# Side chains at the interface of a SUKH-4 minibinder

The target is the SUKH-4 immunity protein of a toxin-antitoxin system from Actinomycetes.

Target sequence: MVDPSSDLPGRIRALGLPDVVGRIAVDGGESVSPALWYRAKSVWPEVAEAAMGAVDEELVPLWACDTTHAFAGRGRYLLLAPEADEPLSVFADFAGLVRDLLTDLYEDQEDDAERERVAHLLLPAEEAEAALVPKER

Starting binder sequence: PTEVEEKLEKYKLILKKLIESIGENAGLSDEYVNKIASEIDAAENAADLKAIVNVMLELIKKIKSRRARGRKLKTALIMLRKLDELEAEEKQ

Structure prediction before any mutation:
Amino acid sequence: MVDPSSDLPGRIRALGLPDVVGRIAVDGGESVSPALWYRAKSVWPEVAEAAMGAVDEELVPLWACDTTHAFAGRGRYLLLAPEADEPLSVFADFAGLVRDLLTDLYEDQEDDAERERVAHLLLPAEEAEAALVPKER
Amino acid sequence: PTEVEEKLEKYKLILKKLIESIGENAGLSDEYVNKIASEIDAAENAADLKAIVNVMLELIKKIKSRRARGRKLKTALIMLRKLDELEAEEKQ
Repeated sequence: MVDPSSDLPGRIRALGLPDVVGRIAVDGGESVSPALWYRAKSVWPEVAEAAMGAVDEELVPLWACDTTHAFAGRGRYLLLAPEADEPLSVFADFAGLVRDLLTDLYEDQEDDAERERVAHLLLPAEEAEAALVPKER
Repeated sequence: PTEVEEKLEKYKLILKKLIESIGENAGLSDEYVNKIASEIDAAENAADLKAIVNVMLELIKKIKSRRARGRKLKTALIMLRKLDELEAEEKQ
């Protein structure tokens, strides 16, 4: 069982994700946008490890919200709570995970300009515009 | 340490992070959050932790954000189930 936080920026870069995701994982989302102070905190290694048992695949933690972590898995992205038997959410791609995050920011009434900036930090322009449309919950 | 003791310590870590998150969203003072964290550290068994989780459930009700409240509630309920299982293991 390898430390889930070991070399997170390098592991995240190897997945083809933007370097800013590695910065979020280590320094927290607030380091890149004040809108991310709550919804995308840095990885909490012990809590992330407690969540990884929900699935049988190699996982890379990306960020935390409350005790829930976002992970990159095998060809998918997941929200996992500690000690849960199954994922809280599964996304087919990173854009889906980001849309979920942006929807949280929208419902939290975070500044619209910051939401837009976060979308473009995390996704290419076309995907960012699509992800800014909140999901109906 | 025994398997029961390892689980108890793991659950304490999760619950300490949970009370910190509750404090952020419910506007709890740092003093109060630290008090609950100290009670978590002092817990000797699953029943002690269950009592603390029930306090957390009342605090979660004060959170206005539906999604923040829902995420915390989900974790709290999972922890209660795990603590019920641990309590049964303690009696074996």

All structures and outcomes here are predicted rather than measured, so real binding may differ.

## The middle of helix 1

What happens with L13I, which swaps a binder leucine resting against the target's E46 for its isomer? The modelled interface improves, and this mutant becomes the baseline, the design on which further mutations are made and judged. Isoleucine still rests on E46. Its different branching may fit better, but the contacts do not explain the gain.

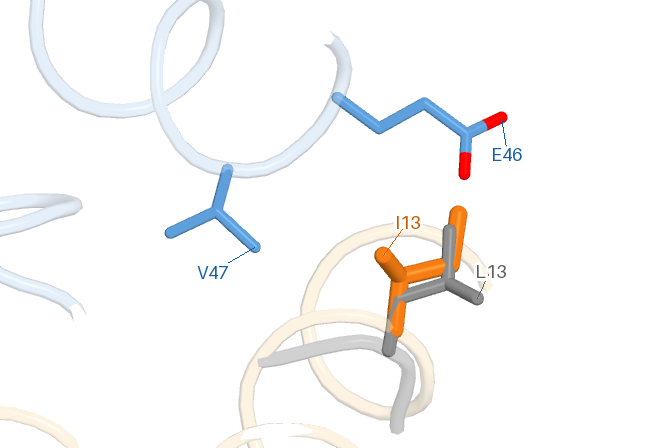
Binder mutation L13I, with the old side chain in gray, the new one in orange and target residues E46 and V47 in blue. Dashes in these pictures mark polar contacts in a single prediction; a bond that most other predictions lack is treated as absent in the text.

One turn along, the binder's K17 lies against the target's W44, V47 and T67. How does K17V fare? It outperforms the baseline in silico and is carried forward. Valine keeps W44 and T67 and trades V47 for D66, while the binder's K10 gives up a salt bridge to target E83 for a hydrogen bond to the backbone of P82. A nonpolar side chain probably suits this partly hydrophobic patch better than a charged one.

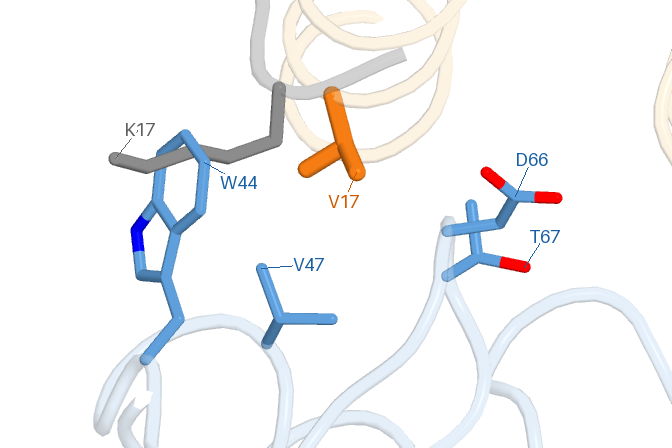
Binder mutation K17V beside target W44, V47, D66 and T67.

## The flanks, by target E83 and Y38

On helix 4, the binder's I78 leans on the target's E83. What does the smaller, more polar side chain of I78T do? The prediction is essentially unchanged, so the baseline stays. Threonine still meets E83, although the binder's T75 stops packing there. This contact apparently does not require isoleucine.

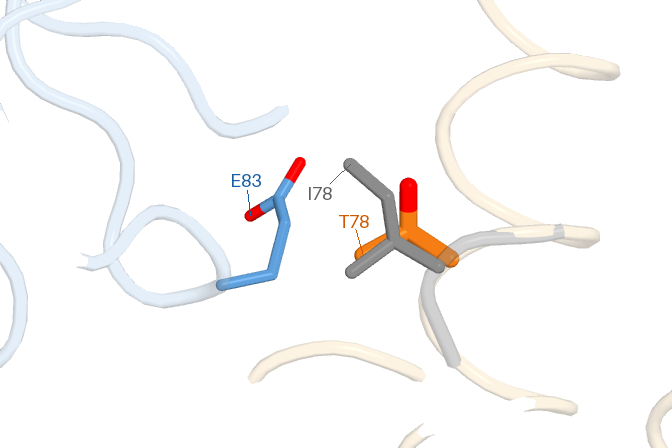
Binder mutation I78T beside target E83.

The binder's N25 sits against the target's Y38. What follows from N25D, which keeps the shape and adds a negative charge? It is predicted to impair binding severely and is dropped. Aspartate hardly reaches Y38, and the binder's neighbouring E24 comes away from target W37. A likely reason is that a carboxylate pays heavily for giving up water beside an aromatic ring.

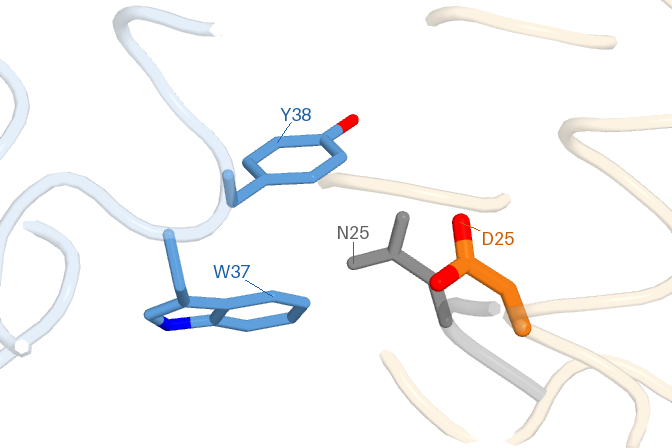
Binder mutation N25D near target W37 and Y38.

Next door, the binder's E24 touches the target's W37 and forms a salt bridge with its K41. What if E24K reverses the charge? The modelled interface deteriorates, and glutamate stays. Lysine makes little contact with either partner, plausibly because an attraction to K41 has become a repulsion.

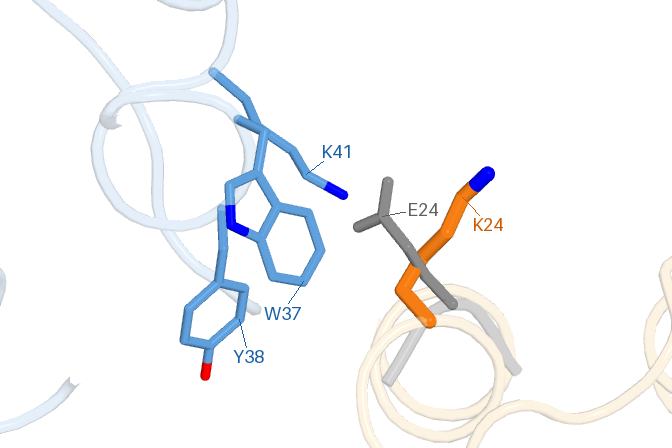
Binder mutation E24K near target W37, Y38 and K41.

## Around target D66 and Y38

The binder's V17 contacts the target's W44, D66 and T67. How does an aromatic ring, V17F, perform here? It underperforms in silico and is set aside. Phenylalanine keeps all three partners and adds V47, but the binder's E24 loses its contact with target W37. The rigid ring may nudge the helix out of its best position, so touching more residues need not mean a better fit.

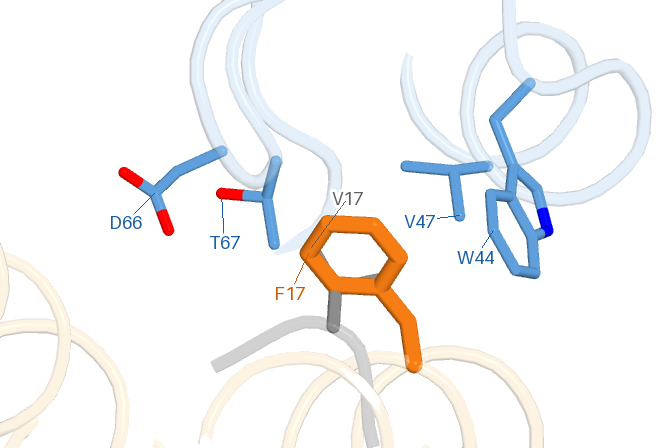
Binder mutation V17F among target W44, V47, D66 and T67.

What about N25L, which makes the binder residue lying on target Y38 nonpolar? Predicted binding stays about level, and the baseline keeps asparagine. Leucine touches both W37 and Y38 of the target. Set beside N25D, this suggests that the position accepts neutral side chains of this size, polar or not, and that aspartate's charge is the problem.

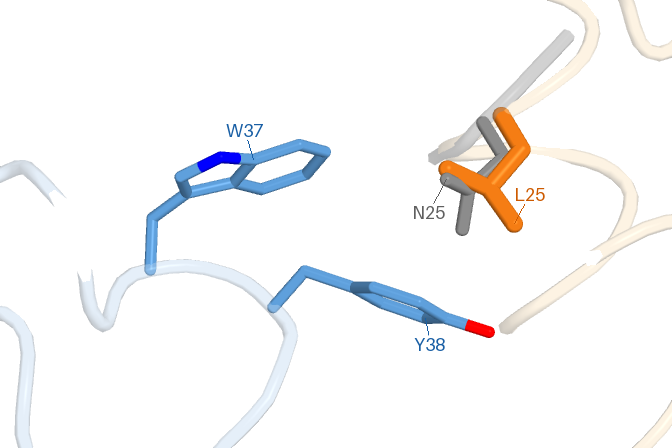
Binder mutation N25L near target W37 and Y38.

In the current baseline, the binder's R71 hydrogen-bonds to the target's T68 and pairs with its E83. What does the charge reversal R71E bring? The mutant performs much like the baseline in silico and is not adopted. Glutamate forms a salt bridge with target R39 but also sits near the negative D66. With both charges on offer nearby, gains and losses may cancel.

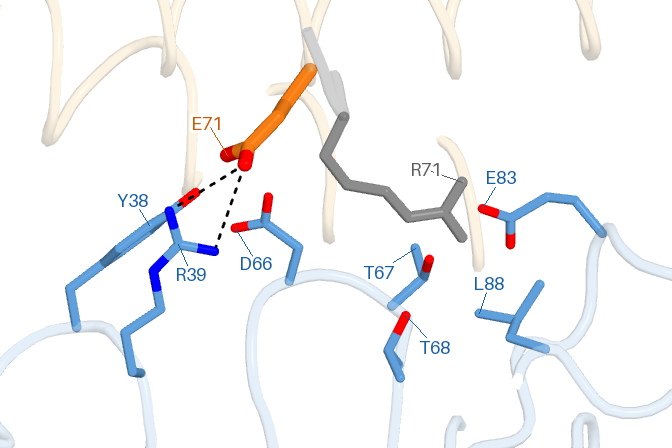
Binder mutation R71E with target residues including R39, D66, T68 and E83.

The binder's K72 hydrogen-bonds to the target's Y38 and lies along its D66, forming a salt bridge. What is the effect of K72H? It is predicted to destabilize the complex greatly, so lysine remains. Histidine still touches D66 but makes neither polar interaction, and the binder's A68 parts from Y38. Shorter and mostly uncharged, histidine probably cannot link the two target residues as lysine does.

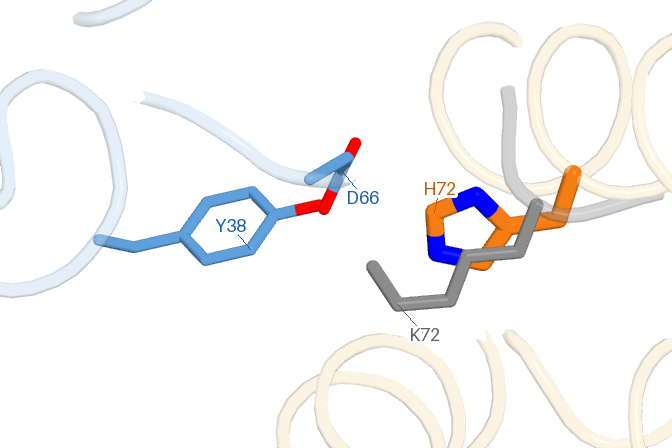
Binder mutation K72H beside target Y38 and D66.

## From target P82 to W44

The binder's I14 nestles against the target's P82 and E83. Where does I14Y lead? The modelled interface deteriorates sharply, and the mutation is discarded. Tyrosine retains only P82, and the binder shifts on the target, its K10 leaving P82 and its I13 leaving E46. The ring seems too bulky for the space that isoleucine fills.

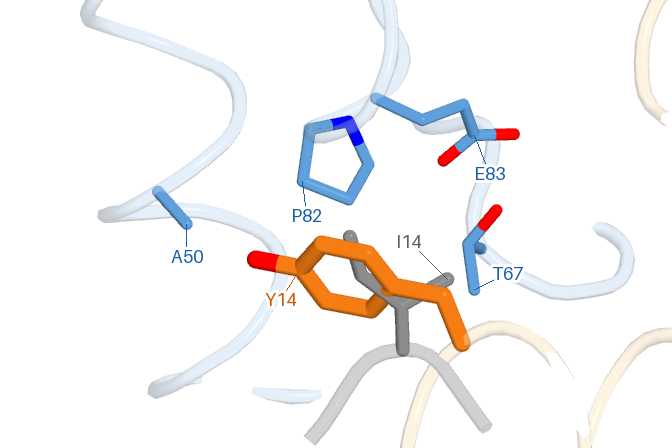
Binder mutation I14Y among target A50, T67, P82 and E83.

And what of I14H, which puts a smaller, polar ring in place of that same isoleucine on target P82 and E83? This mutant underperforms by a wide margin in silico, and isoleucine stays. The binder cannot be placed reliably, so there are no new contacts to interpret. Together, the two mutants suggest that the site prefers a compact aliphatic side chain.

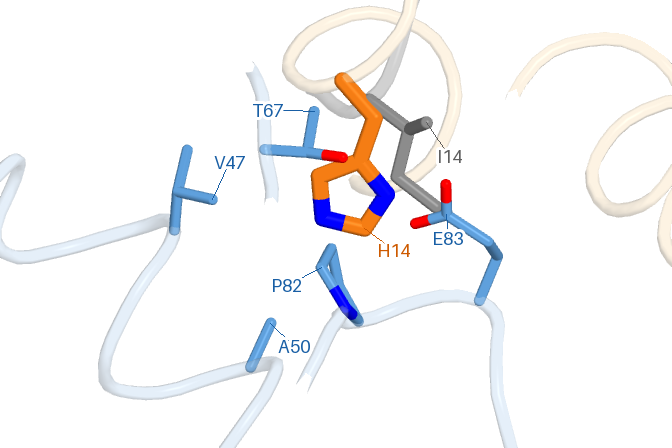
Binder mutation I14H with target V47, A50, T67, P82 and E83.

What happens when V17M lengthens the binder side chain that meets target W44, D66 and T67? The mutation is predicted to stabilize the complex and joins L13I in the baseline. Methionine holds those three contacts and extends to V47 and H69, while the binder's I13 also reaches V47. Flexibility may let it fill space that valine leaves empty, without lysine's charge or phenylalanine's rigid bulk.

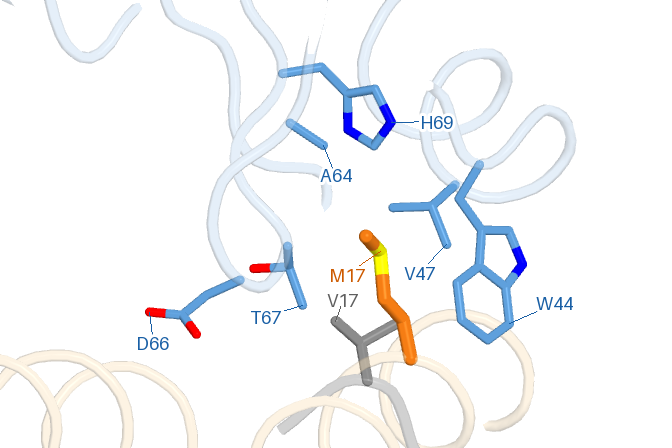
Binder mutation V17M among target W44, V47, A64, D66, T67 and H69.

## Along the margins of the two helices

The binder's M79 only grazes the target's E83. What comes of M79E? Binding is predicted to be strongly impaired, and methionine is retained. No reliable arrangement of the complex emerges, so contacts cannot supply the reason. Glutamate might repel E83, or methionine might support the binder's own fold.

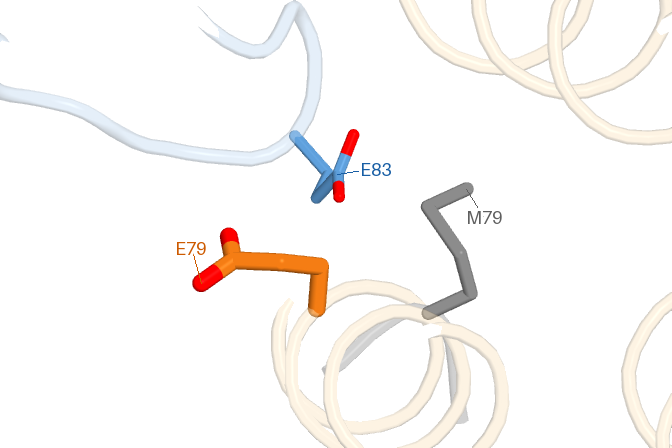
Binder mutation M79E, overlaid on the baseline's pose, near target E83.

The binder's I22 has no consistent contact with the target. Does trimming one carbon with I22V matter? The modelled interface holds steady, and the baseline is unchanged. Valine likewise finds no lasting partner, and presumably so conservative a swap leaves the helix undisturbed.

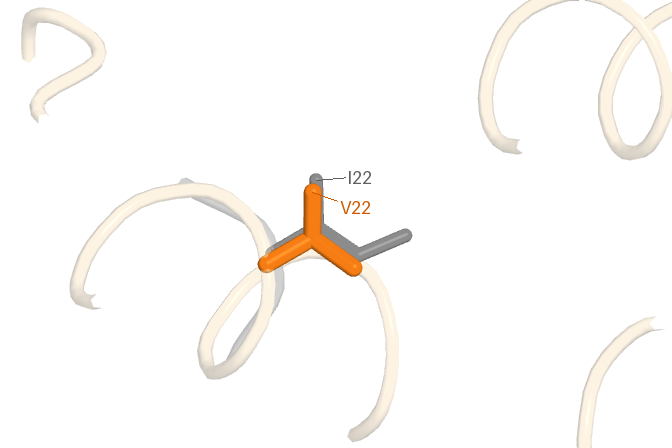
Binder mutation I22V, with no target residue close enough to be drawn.

The binder's K16 just brushes the target's W44. How does K16R compare? The two designs are about even in silico, so lysine stays. Arginine does form a salt bridge with target E46, but an ion pair at the rim competes with water and may add little.

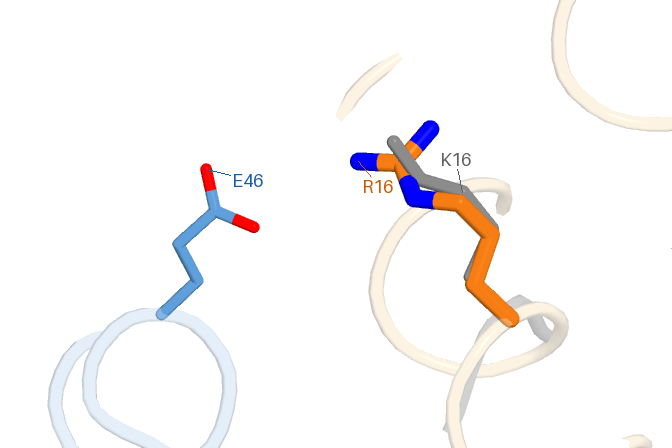
Binder mutation K16R beside target E46.

## Facing target W44 and E46

The binder's E20 lies on the target's W44. What if E20Y offers that tryptophan an aromatic neighbour? Predicted binding hardly moves, and the mutation is not kept. Tyrosine rests on W44 just as glutamate does, which suggests that either side chain supplies enough surface for this contact.

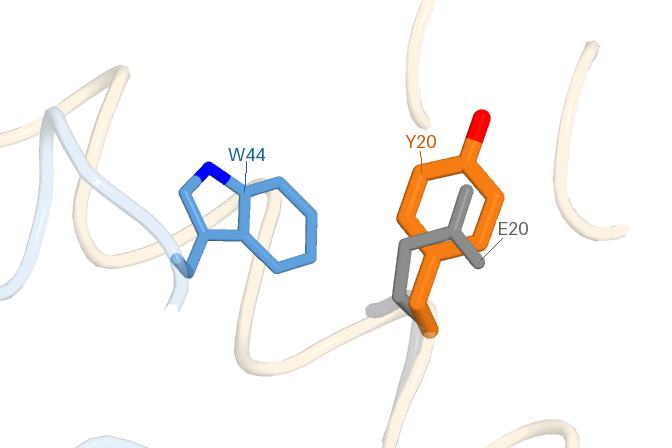
Binder mutation E20Y beside target W44.

The binder's I13 now touches the target's E46 and V47. What does I13E change? It is predicted to destabilize the complex, so isoleucine is kept. Glutamate gains a hydrogen bond to target W44 but loses V47 and brings its negative charge up against E46. Repulsion and lost nonpolar contact probably outweigh the new bond.

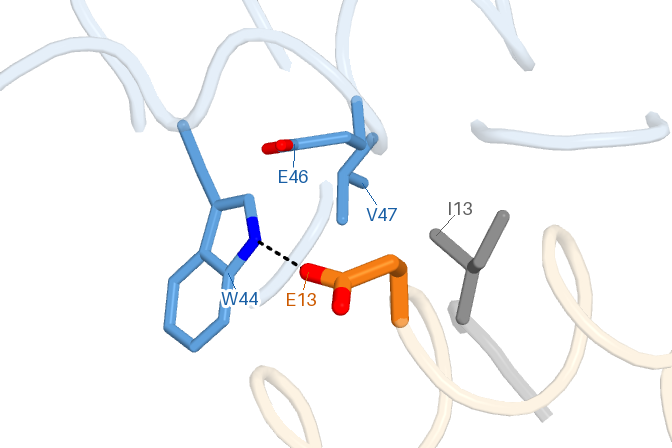
Binder mutation I13E among target W44, E46 and V47.

## Helix 4 at target C65 and D66

In this baseline, the binder's R71 hydrogen-bonds to the backbone of target C65 and pairs with D66, close to the target's positive R39. How does R71V fare? The modelled interface deteriorates markedly, and arginine stays. Valine touches D66 but makes neither polar interaction, and the binder's M17 and E24 lose target H69 and W37, respectively. Since glutamate is tolerated here on an earlier baseline, losing the positive charge is unlikely to be the whole story. The position may need a long polar side chain, and valine is also a poorer helix former.

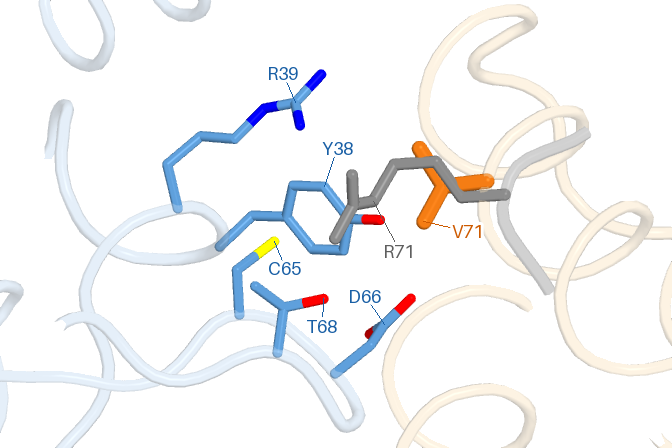
Binder mutation R71V among target Y38, R39, C65, D66 and T68.

## The interface as a whole

The best design of the series carries L13I and K17M relative to the start, which it far outperforms in silico, and its interface is predicted with confidence.

Final binder sequence: PTEVEEKLEKYKIILKMLIESIGENAGLSDEYVNKIASEIDAAENAADLKAIVNVMLELIKKIKSRRARGRKLKTALIMLRKLDELEAEEKQ

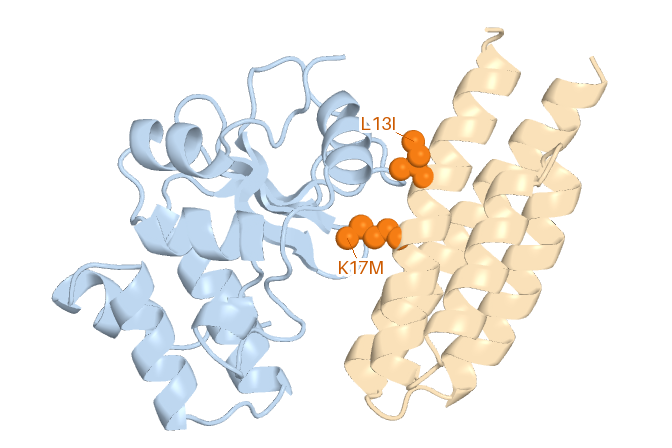
The final complex, with the target in pale blue, the binder in pale orange and the side chains changed by L13I and K17M as orange spheres.

What, then, does this target want from a binder? On helix 1, the predictions favor well-fitted nonpolar side chains: isoleucine at 13 against target E46 and V47, isoleucine at 14 against P82 and E83, and a flexible methionine at 17 reaching from W44 to H69. Further along, they favor glutamate at 24 to pair with target K41, and a neutral residue at 25 beside Y38.

On helix 4, they favor lysine at 72, linking target Y38 and D66, and a long charged side chain at 71, where either sign appears acceptable. Binder positions 16, 20, 22 and 78 tolerate the one substitution tried at each, with no clear gain.

The predictions argue against rings at binder positions 14 and 17, negative charge at 13, 25 and 79, lysine at 17 or 24, valine at 71 and histidine at 72. Throughout, they favor a match of shape and charge over simply adding contacts.